User: The target is a TIGR02453 family protein from Caulobacterales.

Target sequence: MTRSAFPGFAAADLAFLTGLAAHNDREWFTAHRAVYDERLKPTLSALIDALNGAFAARDLPLAGDPKKSVFRIHRDVRFSKDKRPYKTHVSATLTRDGQKLSPGLVYVHIEPEGGPAPAFDPETIDPLDPSTLPSAQAAETGYAGSGPFAAAGFYLSERPHIDAFRRAIVADPKGWAAVEKALTAKGLPLEPGEPTKRMPKGFEDQAGGPLEAALKRTRWLVRRPLTGTEIGGAGLADIIADFVADARPLLVFGWKALR

Starting nanobody, numbered sequentially along the chain: EVQLVESGGGVVQPGGSLRLSCAASGFTFSESWMSWVRQAPGKGPEWVSRISASGDSKYYADSVKGRFTISRDNSKNTLYLQMNSLRPEDTALYYCARWDIDDRSWESSSQGTLVTVSS

The predicted pose of the binder on its target:
């Protein structure tokens, strides 16, 4: 267990991620690895410890493990069109039981404000030349190059969990509307959520109705963009925890739906 | 440290069967979607099959549907692929992979297991 106070992410240490984006290869990473291993990664671990305390102080039943909750920086490019061997951010999840992928999570994504310098430049894109388009991963995810942010909610990949969430919405449409209203009042609209093109099977009778958009989602998330000042400051855990507290109606709804 | 170790590949005649295994460690296997990916010589990778964390949902590429069965044993941290009615076009290096929610990509830490289908 690390007892270090969280100091904020130093701009010089975040510059490692900018350099990695510009020189995304094994030689550059190996030459600069000490910044990642000895500074950036331990600072993220300290943030997780600070978040555990900040969540406990707000009676939010979420926790992370400074080692196990952190995502690795290496990419396995064999199955990706994007062949860059390294991620250009550091990140973690916190959940009800401290396991990385449990339903109902907080995701913390740390990179320089405005994102690392990208390999692609919008002014060099030629729509008639496929080789100038961004990688499908960078263009699709909204995480790589998006700047730092936190997210909270339900990133569900199993059909039974997605359908259970949908059934809960149909069973309690007023409760769901109250969740949406509470989030909107805090300026936290639900992300589009990777919606299906057609109504999901078993929910066709809701087409054209007030629940359609919610039921077409496959994930139910809210997002809080972070600034360079915020990620550089010692108060970041409280900023994220306040955001997560504002997202509590969504978390409670989904936890009940997934029991 | 994530580790995925495939085994069970070999040489088999057309129409034969093989069972691939993938031993997993260094992550919570029971919470991860898993897949089998194959790569034939000179070709890009091809998803063969995927299975939900619980094992309740299974998906197959059209080219293997009805012949291959994906399964998992979460108590043994092991993923399986039963391959029946093998054809020469099934010749490939087979990898198991786990879903990385952070990168939204499939990843493996292994070199795969070779399946060769020839007479």
């Amino acid at each position: 267990m690390t007892r270090s106070a969280f100091p904020g992410f130093a701009a010089a240490d975040l510059a490692f991620l900018t350099g990695l984006a510009a020189h995304n290869d094994r030689e550059w990473f190996t030459a600069h690895r000490a910044v990642y291993d000895e500074r950036l990664k331990p600072t993220l671990s300290a943030l997780i410890d600070a978040l555990n305390g900040a969540f406990a102080a707000r009676d939010l039943p979420l926790a992370g493990d400074p080692k196990k909750s952190v995502f690795r920086i290496h990419r396995d490019v064999r199955f990706s069109k994007d062949k860059r061997p390294y991620k250009t951010h550091v990140s973690a999840t916190l959940t009800r039981d401290g396991q990385k992928l449990s339903p109902g999570l907080v995701y913390v994504h740390i990179e320089p404000e405005g994102g690392p310098a990208p390999a692609f430049d919008p002014e060099t894109i030629d729509p008639l030349d496929p080789s100038t388009l961004p990688s499908a991963q960078a263009a699709e995810t909204g995480y790589a190059g998006s700047g730092p942010f936190a997210a909270a909610g339900f990133y569900l990949s199993e059909r039974p969990h997605i359908d259970a969430f949908r059934r809960a919405i149909v069973a309690d449409p007023k409760g769901w509307a109250a969740v949406e209203k509470a989030l909107t009042a805090k300026g936290l609209p639900l992300e589009p959520g990777e919606p299906t093109k057609r109504m999901p099977k078993g929910f066709e009778d809701q087409a054209g109705g007030p629940l359609e958009a919610a039921l077409k989602r496959t994930r139910w998330l809210v997002r809080r963009p972070l600034t360079g000042t915020e990620i550089g400051g010692a108060g970041l855990a409280d900023i994220i925890a306040d955001f997560v507290a504002d997202a509590r109606p969504l978390l409670v709804f989904g936890w009940k739906a997934l029991r | 440290e994530v580790q995925l170790v495939e085994s069970g590949g070999g040489v088999v005649q057309p129409g034969g069967s093989l069972r691939l295994s993938c031993a997993a460690s260094g992550f919570t296997f029971s919470e991860s979607w898993m897949s089998w990916v194959r790569q034939a010589p000179g070709k890009g990778p091809e998803w063969v099959s995927r299975i939900s964390a619980s094992g309740d949902s299974k998906y197959y590429a059209d080219s293997v549907k009805g012949r291959f069965t994906i399964s998992r044993d979460n108590s043994k941290n092991t993923l399986y692929l039963q391959m029946n009615s093998l054809r020469p076009e099934d010749t490939a290096l087979y990898y198991c992979a786990r879903w990385d929610i952070d990168d939204r990509s499939w990843e493996s830490s292994s070199q795969g297991t070779l399946v060769t289908v020839s007479s």

All structures and outcomes here are computed predictions, with no experimental confirmation.

Evaluate the effect of S108K on the binder's affinity for the target.

Reply: Predicted affinity decreases. The binder's Ser108 hydrogen-bonds through its backbone to target Asp76 and Arg78 and rests against Phe79. The lysine mutant has no reliable pose, perhaps because a long, positive side chain fits poorly near Arg78. Serine stays.

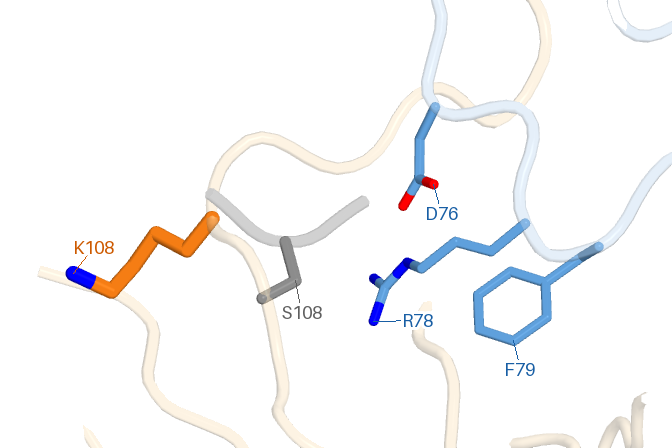
S108K is shown with the old side chain gray, the new one orange, and target Asp76, Arg78 and Phe79 blue. The close-ups each come from a single predicted structure, whose polar contacts are dashed; some don't hold up in repeat predictions, and the text doesn't count them.

User: Is S105F a neutral swap as far as binding goes?

Reply: No, it's predicted to be detrimental, so it is dropped. The binder's Ser105 has no consistent target contact, and the mutant cannot be placed with confidence, so the contacts don't explain the loss.

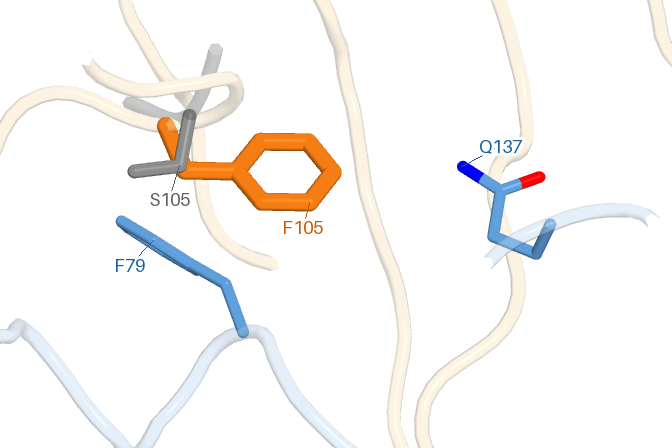
S105F is shown with target Phe79 and Gln137.

User: Explain briefly how S54M changes binding.

Reply: It boosts predicted binding. The binder's Ser54 only grazes target Glu158, whereas methionine lies against Glu158 and Pro160 and makes a backbone hydrogen bond to Glu158. Its flexible, nonpolar chain plausibly suits the proline ring. Binder Trp33 also gains a hydrogen bond to Glu158, while binder Asp56 meets Pro160 but nears Glu158's like charge. This mutant becomes the parent sequence, the base for further swaps.

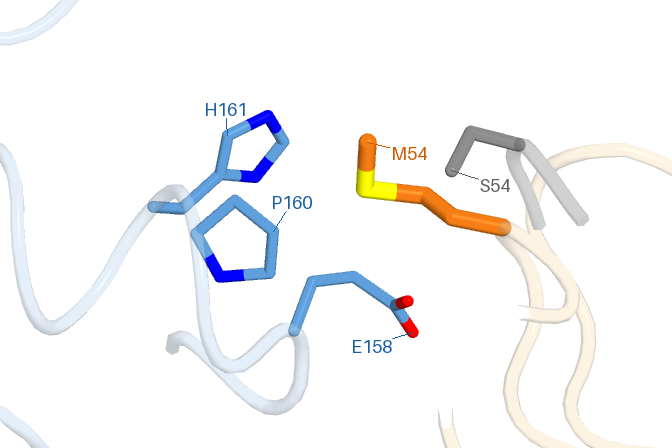
S54M is shown with target Glu158, Pro160 and His161.

User: With W106F, is binding tightened or loosened?

Reply: Greatly loosened, going by the prediction. The binder's Trp106 only brushes target Asp76 and Phe79, yet the mutant has no dependable pose. Such light contacts don't explain the loss, though tryptophan may support the binder's own loop. It stays.

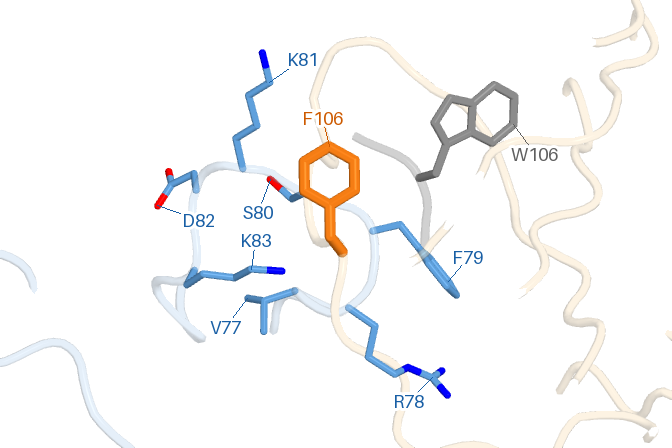
W106F, laid onto the parent sequence's pose, is shown with target residues Val77 through Lys83.

User: Is the T28S mutant predicted to bind more strongly?

Reply: No, its predicted binding is comparable. The binder's Thr28 scarcely reaches target Gln99, and serine makes no steady contact, so there seems little to lose. The parent sequence keeps threonine.

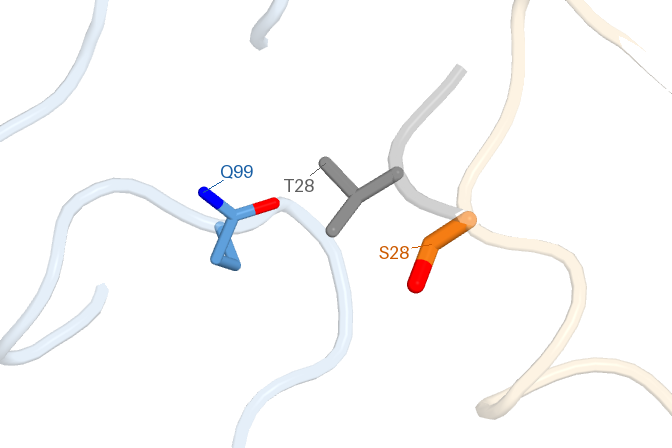
T28S is shown with target Gln99.

User: Evaluate the effect of E31Q on affinity.

Reply: Computed affinity increases. The binder's Glu31 rests against target Leu101. Glutamine keeps that contact and adds hydrogen bonds to the target's Leu101 backbone and Ser102. Its amide can donate hydrogen bonds, which a carboxylate cannot, and that probably suits this loop. E31Q joins the parent sequence.

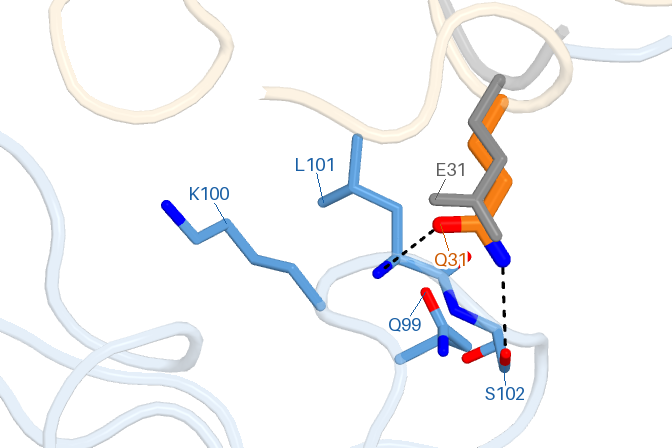
E31Q is shown with target Gln99, Lys100, Leu101 and Ser102.

User: Is E107D neutral for binding?

Reply: Yes, about neutral in the prediction. Either acid at binder position 107 forms a salt bridge with target Arg72, which may be what matters. Aspartate also touches target Asp76, bringing like charges close. Glutamate is retained.

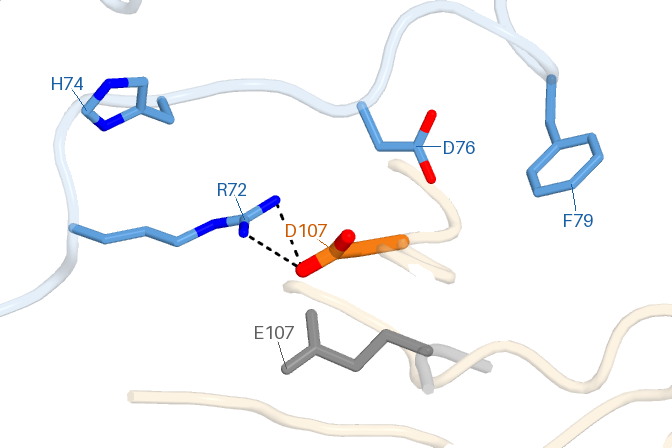
E107D is shown with target Arg72, His74, Asp76 and Phe79.

User: How does M54Y change binding?

Reply: It erodes modelled binding. Like the binder's Met54, tyrosine contacts target Glu158, Pro160 and His161 and keeps the backbone hydrogen bond to Glu158. It even adds a hydrogen bond to His161, so the contacts don't account for the decline. A rigid ring may fit less comfortably than methionine, which stays.

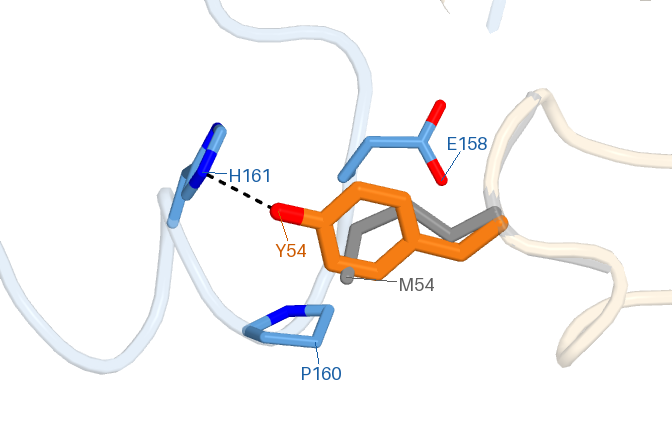
M54Y is shown with target Glu158, Pro160 and His161, with the old binder laid onto the new pose.

User: With S32N and I101F together, is binding tightened or loosened?

Reply: Tightened, by the look of the prediction. The binder's Ile101 sits against target Phe71 and Tyr155, and phenylalanine also reaches target Leu101 and Tyr107. A larger ring plausibly fills this aromatic, hydrophobic patch better. Binder position 32 goes from no regular contact to skimming target Leu101, and binder Arg98 no longer lies near the like-charged target Arg72. Neither swap can be credited alone, and both enter the parent sequence.

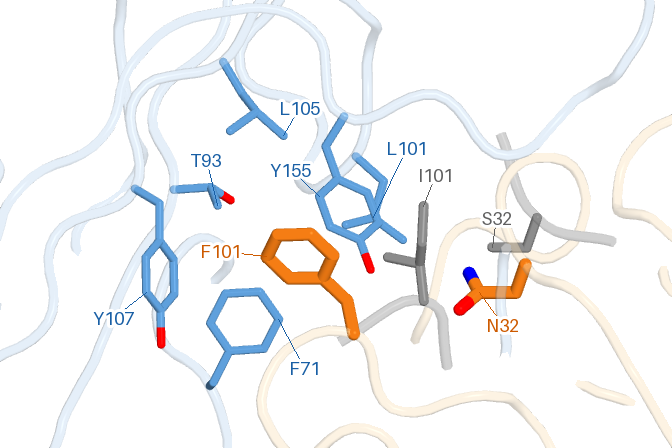
I101F and S32N are shown with target residues including Phe71, Leu101, Tyr107 and Tyr155.

User: Is the mutant with T28A and A53K predicted to bind more strongly?

Reply: No, it is predicted to bind far more weakly. In the current parent sequence, Thr28 hydrogen-bonds to target Gln99, a bond that alanine loses. Binder Lys53 keeps Ala53's backbone hydrogen bond to target Glu158 and presses against that residue, but binder Met54 loses its hold on Glu158 and Pro160. Binder Arg98 also returns near target Arg72. Lysine may displace its neighbor, though the two swaps' effects can't be separated. Both are dropped.

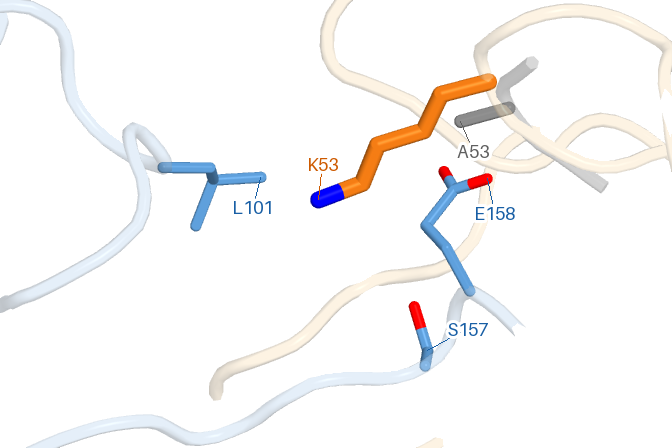
A53K is shown with target Leu101, Ser157 and Glu158.

User: Evaluate the effect of W33N with M54Y on affinity.

Reply: Expected affinity decreases. Binder Asn33 preserves Trp33's hydrogen bonds to target Ser157 and Glu158 but loses its packing against Asp129. Binder Tyr54 touches only target His161, giving up methionine's contacts with Glu158 and Pro160. New contacts elsewhere, such as binder Ser52 against Glu158, apparently don't compensate. Since M54Y is unfavorable alone, the effect of W33N is unclear. Neither is kept.

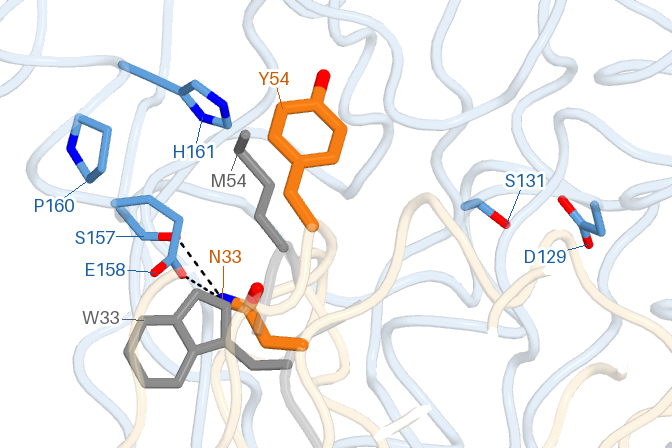
W33N and M54Y are shown with target residues including Asp129, Ser157, Glu158 and His161.

User: Is the combination of Y59T and D102T neutral for binding?

Reply: No, it's predicted to be highly detrimental. The binder's Asp102 forms a salt bridge with target Lys87 and hydrogen bonds with His89, Ser91 and Tyr107. Uncharged threonine trades that network for a hydrogen bond to Lys87, while touching target Phe71 and Tyr107. Binder Tyr59 lies against target Leu128 and hydrogen-bonds to its backbone, and the shorter threonine does neither. Either loss could matter, and the parent sequence stands.

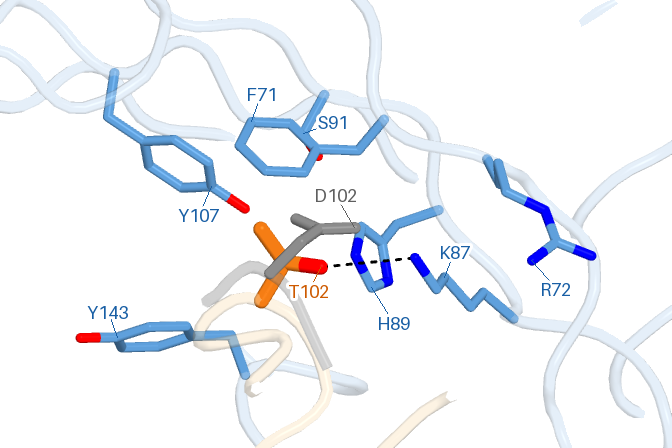
D102T is shown with target residues including Lys87, His89, Ser91 and Tyr107.

User: Explain briefly how A53V changes binding.

Reply: It erodes predicted binding. Valine at binder position 53 keeps the backbone hydrogen bond to target Glu158 and adds packing there, but binder Met54 loses both its bond and its packing with Glu158. Met54 also loses contacts in the Lys53 mutant, suggesting that larger side chains here compete with it for the same target loop. Alanine stays.

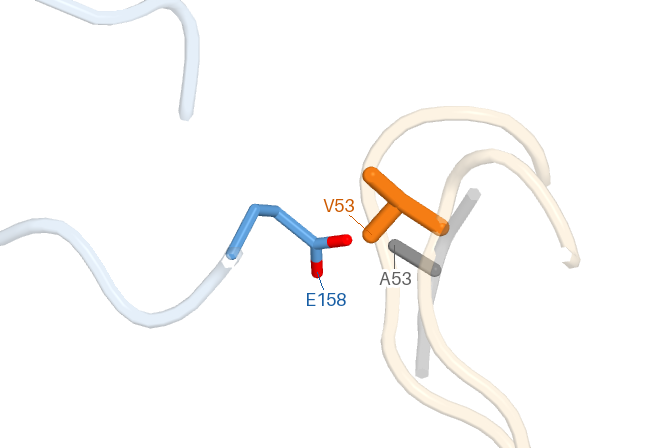
A53V is shown with target Glu158.

User: With D56S and D102K, is binding tightened or loosened?

Reply: Sharply loosened, according to the prediction. In the parent sequence, Asp56 touches target Pro160 near Glu158, and Asp102 holds its polar network around target Lys87. The mutant has no trustworthy pose, so its contacts are unknown. Reversing the charge beside Lys87 is a plausible cause, but D56S may contribute. Neither carries forward.

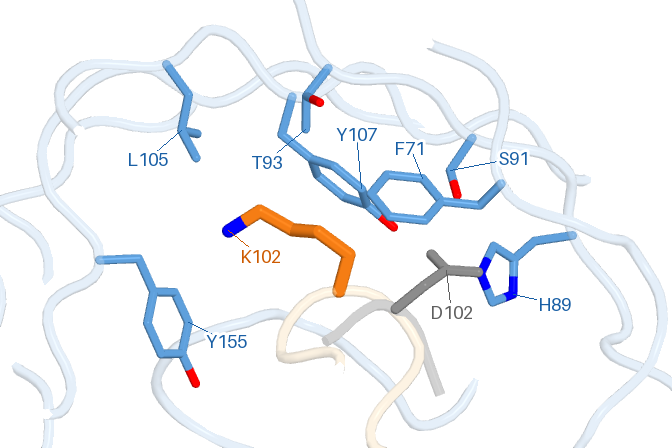
D102K is shown with target residues including Phe71, His89, Ser91 and Tyr107.

User: Is the Q31W mutant predicted to bind more strongly?

Reply: No, it is expected to bind much more weakly. The binder's Gln31 rests on target Leu101 and hydrogen-bonds to its backbone and to Ser102. Tryptophan instead leans on target Ser102, Pro103 and His161 without those bonds. Glutamate lacks them too, which suggests that this site favors the amide's hydrogen bonding. Glutamine stays.

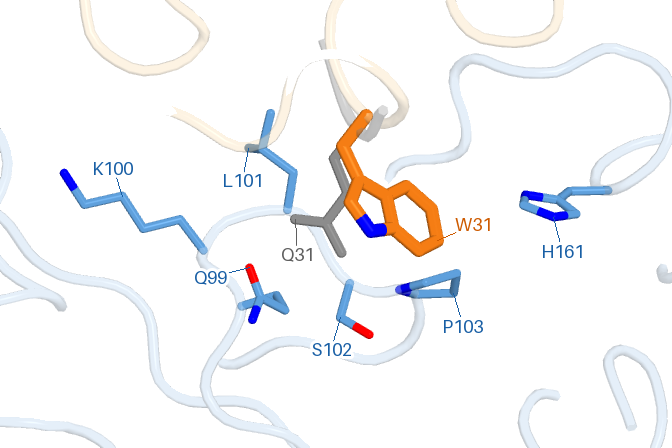
Q31W is shown with target residues including Leu101, Ser102, Pro103 and His161.

User: Which design ranks best overall?

Reply: The one carrying E31Q, S32N, S54M and I101F. It is predicted to bind far better than the starting nanobody, and its interface is modelled with confidence.

Final sequence: EVQLVESGGGVVQPGGSLRLSCAASGFTFSQNWMSWVRQAPGKGPEWVSRISAMGDSKYYADSVKGRFTISRDNSKNTLYLQMNSLRPEDTALYYCARWDFDDRSWESSSQGTLVTVSS

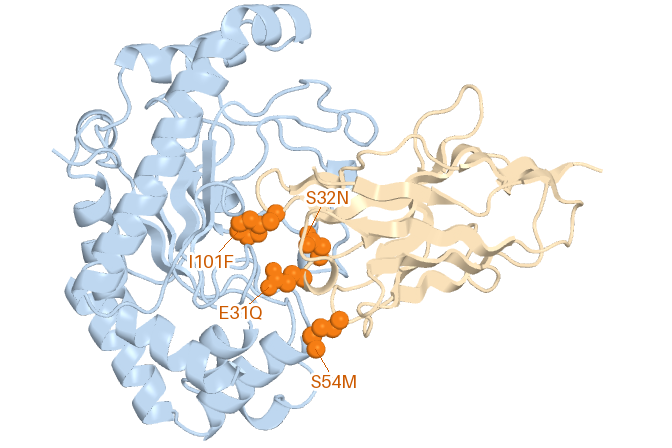
The final complex is shown with the target pale blue, the binder pale orange, and the side chains changed by E31Q, S32N, S54M and I101F as orange spheres.

User: What does this target want from a binder?

Reply: The predictions favor acids facing the target's basic residues: binder Asp100 and Asp102 at Lys87, Asp103 at Arg75, and either glutamate or aspartate at position 107 for Arg72. Conversely, binder Arg50 pairs with target Asp126 and Asp129. Binder Phe101, favored together with Asn32, occupies the patch around target Phe71, Tyr107 and Tyr155. Binder Val37, Pro45, Tyr95 and Ser108 gather around target Phe79.

Along the target's loops, they favor an amide at binder position 31, a small residue at 53 and flexible methionine at 54, with binder Trp33 and Tyr59 supplying both packing and hydrogen bonds.

In the binder, they disfavor tryptophan at 31, added bulk at 53, tyrosine at 54, phenylalanine at 105 or 106, and lysine at 108. Replacing Asp102 also looks costly, although that evidence comes only from paired swaps.